Interviewer: What surface of the target does this binder cover?

Designer: It covers a patch of strands and adjoining loops on a competence protein from Sporosarcina, with exposed backbone, hydrophobic side chains and several charges. All structures and binding effects here are computed estimates, untested by experiment.

Interviewer: The target sequence is: MKRKSKKGRRVLHTKEEYIITTETSVIFPYFNSCGMLLSMILEGDQIKIVNSTPTEIIDFNLRRGGSSLKGAVDGANEILGSGSLSPVAISKKHGIYMTPTCSSKLPECTWMAIGHVKQYVENEEKQVTVILNNGSRVDLPISFYRFDTRYLRACKLQYGIETNTDQVMKVREKYTQSYVIKKNGKGLNYSEE

The starting minibinder, our first template, has 63 residues: MKRLFEALSAALKGNPILSRTAEEVEIDGRRYVRFDVEFIDLEEALRPIRFKIYRRRIYLPIR

This is the structural model for those sequences.
Amino acid sequence: MKRKSKKGRRVLHTKEEYIITTETSVIFPYFNSCGMLLSMILEGDQIKIVNSTPTEIIDFNLRRGGSSLKGAVDGANEILGSGSLSPVAISKKHGIYMTPTCSSKLPECTWMAIGHVKQYVENEEKQVTVILNNGSRVDLPISFYRFDTRYLRACKLQYGIETNTDQVMKVREKYTQSYVIKKNGKGLNYSEE
Amino acid sequence: MKRLFEALSAALKGNPILSRTAEEVEIDGRRYVRFDVEFIDLEEALRPIRFKIYRRRIYLPIR
Repeated sequence: MKRKSKKGRRVLHTKEEYIITTETSVIFPYFNSCGMLLSMILEGDQIKIVNSTPTEIIDFNLRRGGSSLKGAVDGANEILGSGSLSPVAISKKHGIYMTPTCSSKLPECTWMAIGHVKQYVENEEKQVTVILNNGSRVDLPISFYRFDTRYLRACKLQYGIETNTDQVMKVREKYTQSYVIKKNGKGLNYSEE
Repeated sequence: MKRLFEALSAALKGNPILSRTAEEVEIDGRRYVRFDVEFIDLEEALRPIRFKIYRRRIYLPIR
């Protein structure tokens, strides 16, 4: 039985751009035979090898959305009130929130998309096995209790962001009814209906 | 050092290495690099997908 994962089709020092989608569940570090750090990505039922590190993939996707890893961590810390190892909101619109297993400064950092988590249990190695919504099972190199903390913090980040969004919408509805200011062009009080 | 990484990859049958640490050691007057690795067995990881992390210590001679 032959299965081939594609390594980069070009020279190994050329970085690849990978776009995180709603199907992206885990981004693993991957050291190739030359000792270079790449990423092995679980996307749906497919495994993809990407010639960029996990942290580079995260930062690229955040920059593509107008932020950066530093900016996303700073924003998460504002909502959560704590420092390093913060989860990040990759795409608030699509509900993509990812949490690291360790410091993103370490090459061994793995990133987990919380939206794919159905269940997680402690395994025989005293680490965590995550059961994904599609039935896949993924060991992560982190203790169960540390993962539980990080997962819940990522859920708290998602809730905080989505709650803030709802509050802004309510304020706009109130101002639209009470204090409407008409402006052509950038009319925040303009309805598409 | 590329040669050592190639030997390490061959010892793991080309399976993806997720983490590694390296330490120079001497055993019976010979020098080695001791690799402690975490890896995934790709043949095991297919159908259904099951990513189990295996740990192994591998000694490679320095030459």

Each mutant is compared with the template, meaning the best design so far. True or false: the binder swap Leu46Glu would favor binding.

Designer: True, by a large predicted margin, and this mutant becomes the template. Neither side chain at this second-helix position holds a steady target contact. Binder Leu18 newly touches target Pro29, but the contacts hardly explain such a gain.

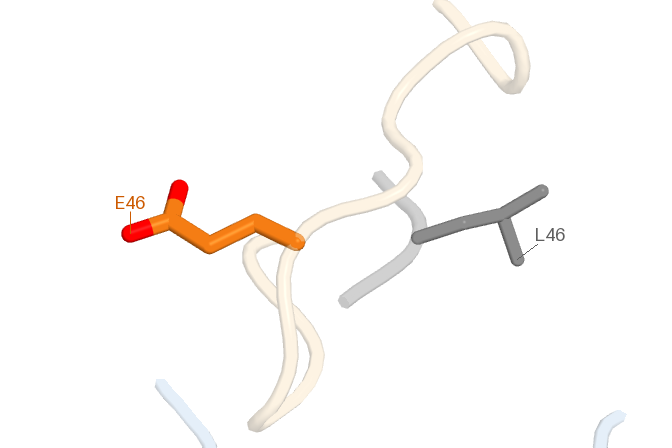
Leu46Glu is shown with the old side chain gray and the new orange; target residues, blue in close-ups, are too distant to appear. The close-ups each come from a single predicted structure, whose polar contacts are dashed; the text follows the consensus of the predictions, so the two can differ.

Interviewer: How does predicted affinity change with Ser9Thr, Leu18Gln and Ile49Lys?

Designer: It falls sharply, so the template stays. There, binder Ser9 meets target Ser33, Leu18 covers target Phe28 and Pro29, and Ile49 touches target Asp45. The mutant cannot be placed reliably, and no single swap can take the blame.

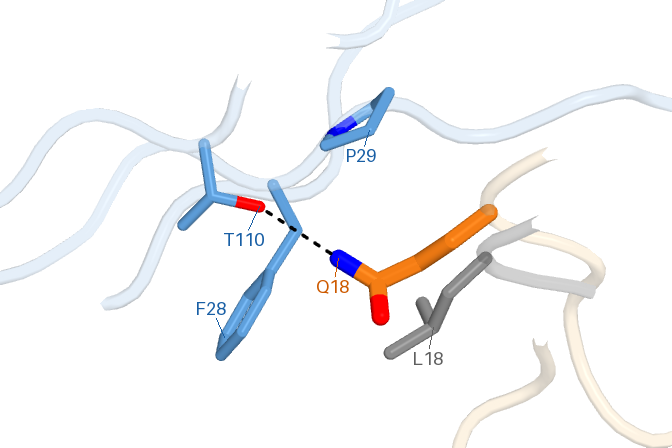
Leu18Gln is shown with target Phe28, Pro29 and Thr110.

Interviewer: Should Ile49Lys alone go into affinity maturation?

Designer: It is optional, as predicted binding is about the same, and the template keeps isoleucine. This loop position loses its contact with target Asp45 but retains its backbone hydrogen bond to target Arg137, which either residue can supply.

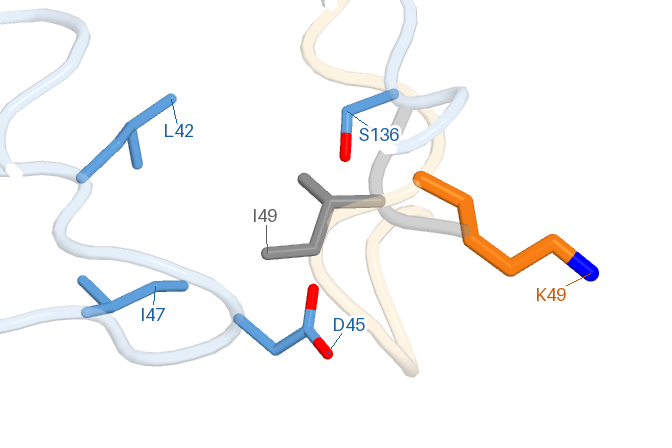
Ile49Lys is shown with target Leu42, Asp45, Ile47 and Ser136.

Interviewer: With only Leu18Gln, does the binder become less sticky?

Designer: Yes, far less in the model, so leucine stays. Glutamine, on the first strand, still lies against target Phe28 but trades packing against target Pro29 for a hydrogen bond to its backbone. Binder Ile53 also loses a hydrogen bond to target Asp139. These changes don't clearly account for so large a drop.

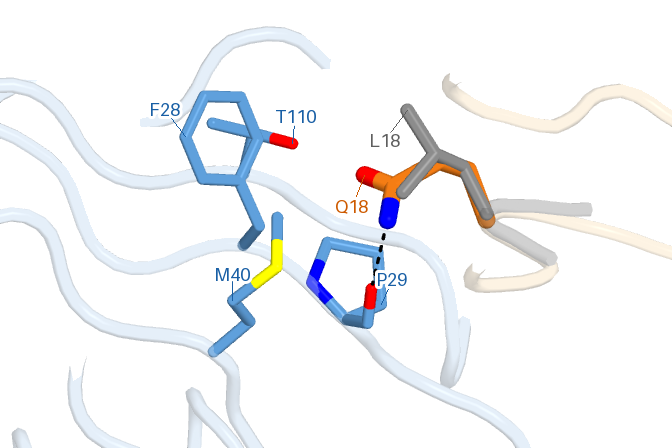
Leu18Gln is shown with target Phe28, Pro29, Met40 and Thr110.

Interviewer: Does Pro48Glu weaken or strengthen binding?

Designer: It strengthens predicted binding and joins Glu46 in the template. Proline in the second helix touches target Gly135 and Ser136, whereas glutamate has no lasting contact, and binder Ile49 now reaches that glycine. Removing a rigid proline may let the adjoining loop settle differently.

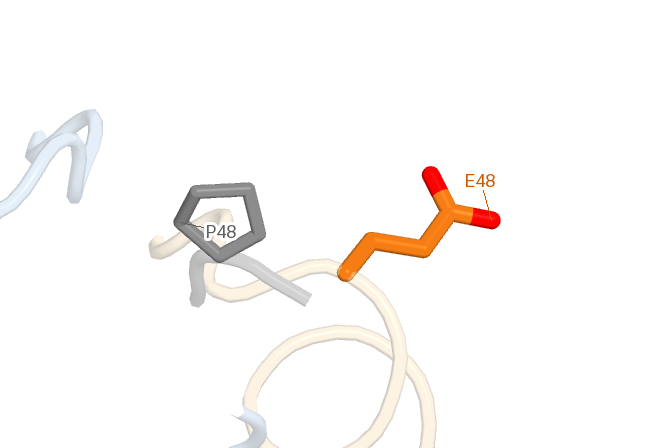
Pro48Glu is shown, with no target residue near enough to draw.

Interviewer: True or false: Pro16Leu, Leu18Phe and Ser19Gly together would favor binding.

Designer: False; they are predicted to disfavor it strongly and are dropped. In the template, binder Pro16 rests against target Tyr30 and Met40, just ahead of Leu18 and the marginally involved Ser19. The mutant has no dependable bound arrangement. Extra bulk and a looser backbone could both contribute.

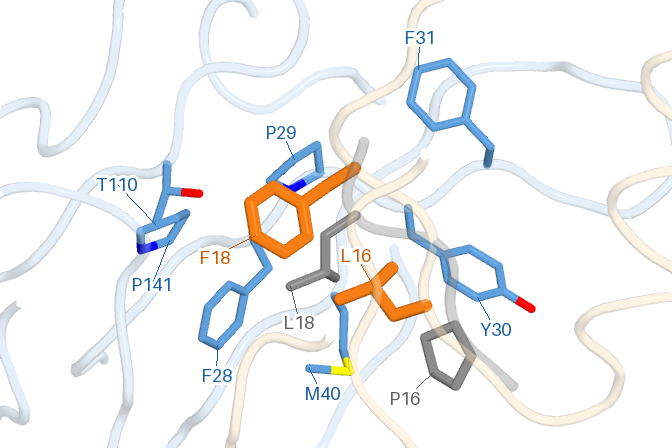
Leu18Phe and Pro16Leu are shown with target Phe28, Pro29, Tyr30, Phe31 and Met40.

Interviewer: Describe the change in predicted affinity from Arg47Tyr, Lys52His and Ile53Lys.

Designer: It falls steeply, and the template stands. Binder Arg47 and Lys52 have little contact to lose, while Ile53 lies along target Asp139, Leu140 and Pro141. A charge on that partly hydrophobic patch is a plausible culprit, but it isn't isolated, and the mutant's placement is uncertain.

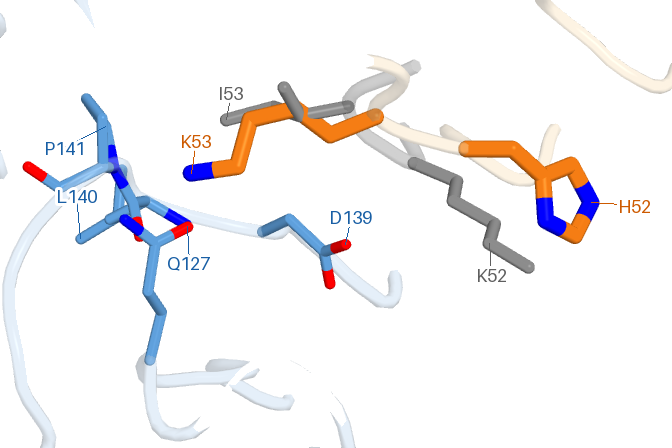
Ile53Lys and Lys52His are shown with target Gln127, Asp139, Leu140 and Pro141.

Interviewer: Should Arg20Tyr go forward?

Designer: Not on its own; it is predicted to undermine binding. Arginine on the first strand touches target Phe31 and Gly35 and hydrogen bonds to the glycine's backbone. Tyrosine keeps only the Phe31 contact. Binder Phe5 also reaches that ring now, apparently without compensating in this template.

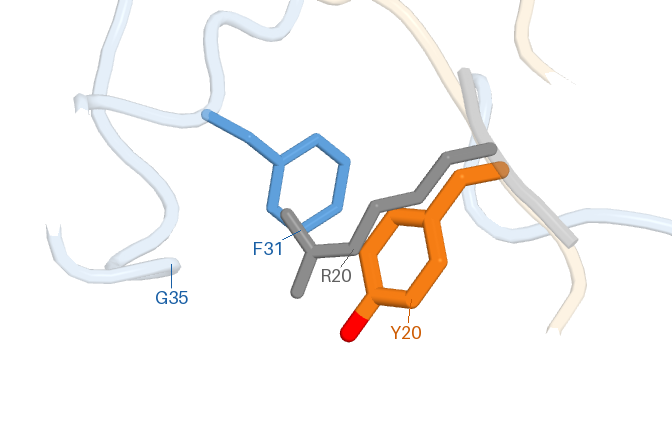
Arg20Tyr is shown with target Phe31 and Gly35.

Interviewer: Does Arg50Lys make the binder less sticky?

Designer: Yes, much less by prediction, so arginine stays. This loop arginine lies against target Arg137, despite their like charges, and forms a salt bridge with target Asp139. Lysine loses the bridge and only grazes Arg137. That suggests arginine's broad, flat guanidinium group offers something that charge alone cannot.

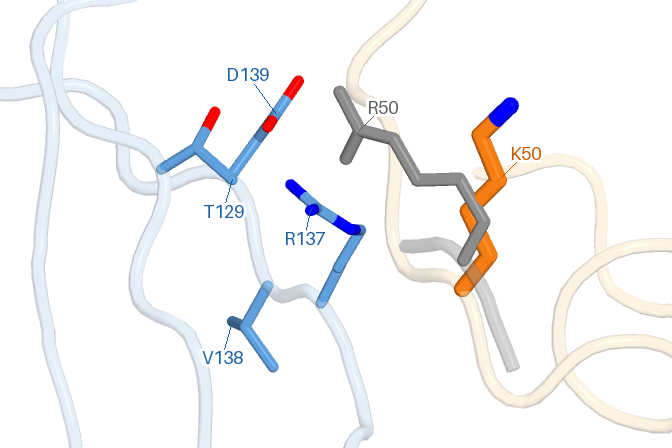
Arg50Lys is shown with target Thr129, Arg137, Val138 and Asp139.

Interviewer: Does Ile17Leu weaken or strengthen binding?

Designer: It greatly weakens modeled binding and is left out. Binder Ile17, in a loop, meets target Phe31 through both packing and a backbone hydrogen bond. With leucine, no trustworthy complex emerges. Isoleucine branches closer to the backbone, which may help hold this segment extended for pairing.

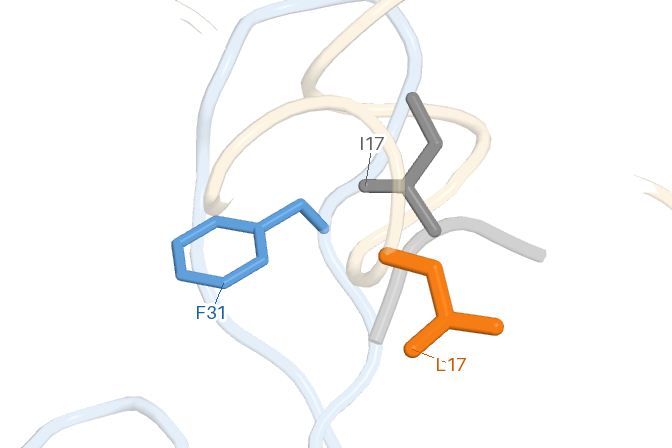
Ile17Leu is shown with target Phe31.

Interviewer: True or false: Arg20Met, Glu46Leu and Phe51Tyr would favor binding.

Designer: False; predicted binding is essentially unaffected, and the template is retained. Methionine keeps target Phe31 but loses Gly35, while leucine gains packing against target Arg9, Val11 and Ile47. Tyrosine preserves the loop phenylalanine's contacts with target Phe28, Leu42, Ile47 and Val138. Another aromatic ring seems acceptable there, though gains and losses could be canceling.

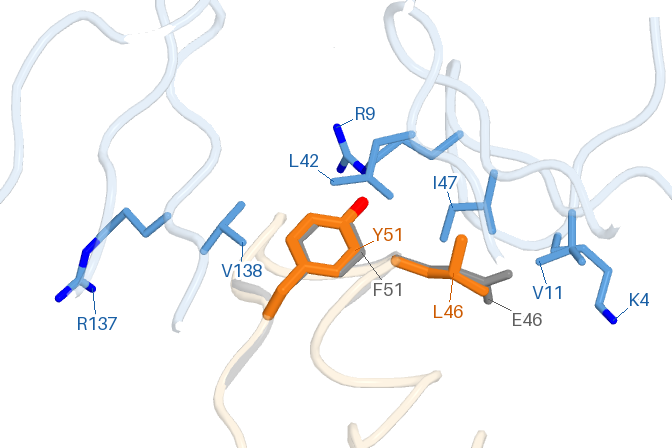
Phe51Tyr and Glu46Leu are shown with target Arg9, Val11, Leu42, Ile47 and Val138.

Interviewer: What happens to predicted affinity with Glu46Gln?

Designer: It holds steady, and glutamate remains. Glutamate only brushes target Lys4 and Ile47, and glutamine brushes just the latter, so the negative charge appears dispensable.

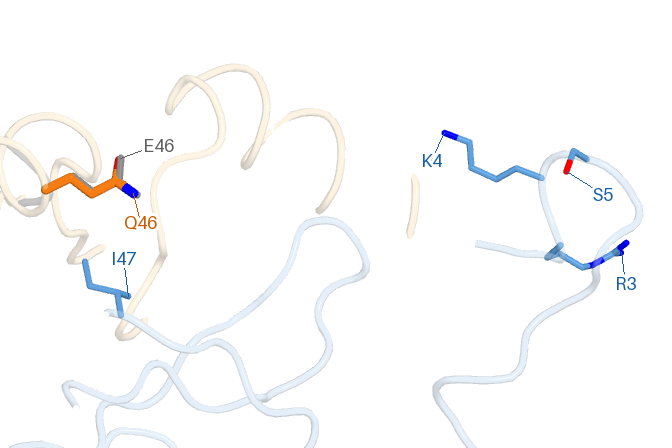
Glu46Gln is shown with target Arg3, Lys4, Ser5 and Ile47.

Interviewer: Should Leu18Gln, Arg20Tyr and Ile49Lys go into affinity maturation together?

Designer: Yes; they boost predicted binding, and this mutant becomes the template. Binder Gln18 again hydrogen bonds to the backbone of target Pro29, and Tyr20 and Phe5 both meet target Phe31. Binder Lys49 now adds a hydrogen bond to the backbone of target Asp45. Singly, these swaps look harmful or neutral, so their effects seem to depend on context. That context includes Glu48, which the single mutants at 18 and 49 lack.

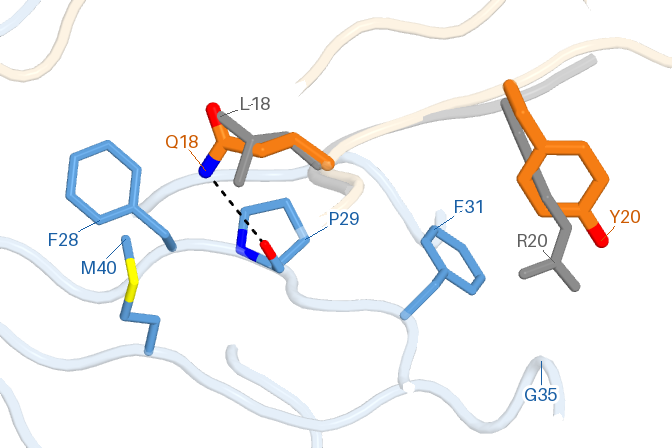
Leu18Gln and Arg20Tyr are shown with target Phe28, Pro29, Phe31, Gly35 and Met40.

Interviewer: Is the binder less sticky with Phe51Asp?

Designer: Yes, it is expected to be far less sticky, so phenylalanine stays. Its ring sits among target Phe28, Leu42, Ile47 and Val138, while the mutant finds no convincing fit. Aspartate would probably leave that hydrophobic pocket underfilled and bury a charge.

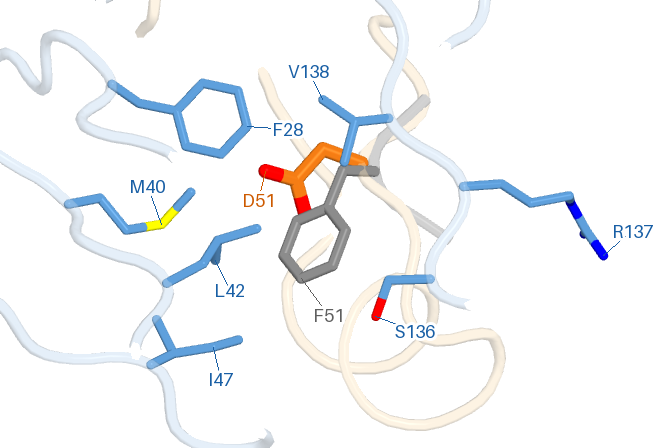
Phe51Asp is shown with target Phe28, Met40, Leu42, Ile47 and Val138.

Interviewer: Do Phe5Tyr, Arg50Gln and Phe51Ile weaken or strengthen binding?

Designer: They weaken it severely in the prediction, and none is kept. In the first helix, Tyr5 loses target Phe31 and Cys34. Neutral Gln50 cannot form the salt bridge to target Asp139, and the smaller Ile51 keeps its backbone bonds but misses target Leu42 and Ile47. Any of these losses could contribute.

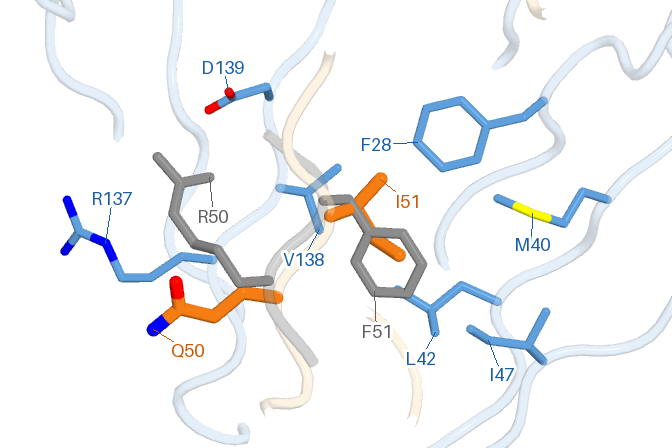
Phe51Ile and Arg50Gln are shown with target Phe28, Leu42, Ile47, Arg137, Val138 and Asp139.

Interviewer: True or false: Ile17Val, Tyr20Arg and Glu38Asp would favor binding.

Designer: False; computed binding is far worse, and the template stands. Valine keeps isoleucine's contacts with target Phe31, arginine regains its bond to target Gly35, and position 38, on the second strand, still only skims target Pro141. Elsewhere, binder Phe5 leaves target Phe31, and binder Arg55 loses its salt bridge to target Glu125 and hydrogen bond to Gln127. The cost may therefore be indirect.

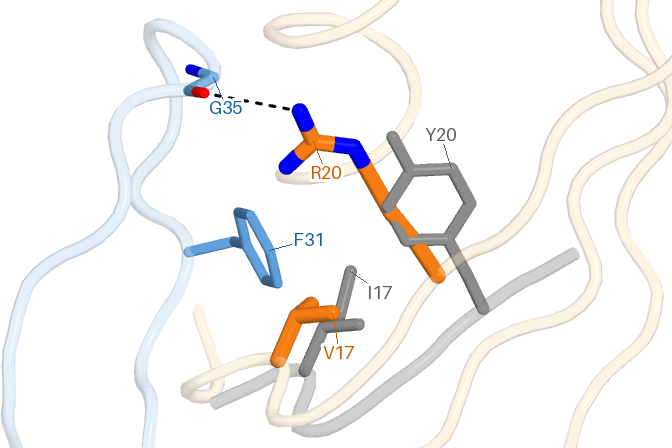
Ile17Val and Tyr20Arg are shown with target Phe31 and Gly35.

Interviewer: Which design comes out best overall?

Designer: The one carrying Leu18Gln, Arg20Tyr, Leu46Glu, Pro48Glu and Ile49Lys, which has a confidently modeled interface and is predicted to bind far better than the start. Its sequence is: MKRLFEALSAALKGNPIQSYTAEEVEIDGRRYVRFDVEFIDLEEAEREKRFKIYRRRIYLPIR

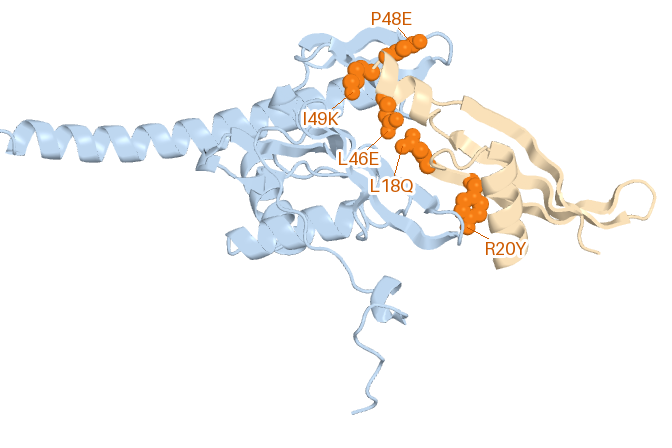
The whole final complex shows the target in pale blue and the binder in pale orange, with side chains that differ from the start as orange spheres.

Interviewer: What does this target want from a binder?

Designer: The predictions favor two segments that pair with its backbone. One uses binder Ile17 against target Phe31, supported by Pro16 and Phe5. The other runs from binder position 49 to 53 along target Arg137 to Pro141. It favors arginine at 50 for the salt bridge, an aromatic ring at 51 for the hydrophobic pocket, and probably a nonpolar residue at 53, with Arg55 nearby reaching target Glu125.

At the binder's margin, they favor glutamate or glutamine at 46 and glutamate over proline at 48, while Gln18, Tyr20 and Lys49 are favored as a set. They argue against leucine at 17, lysine at 50 and aspartate at 51, so even a conservative swap can be costly where the two chains fit closely.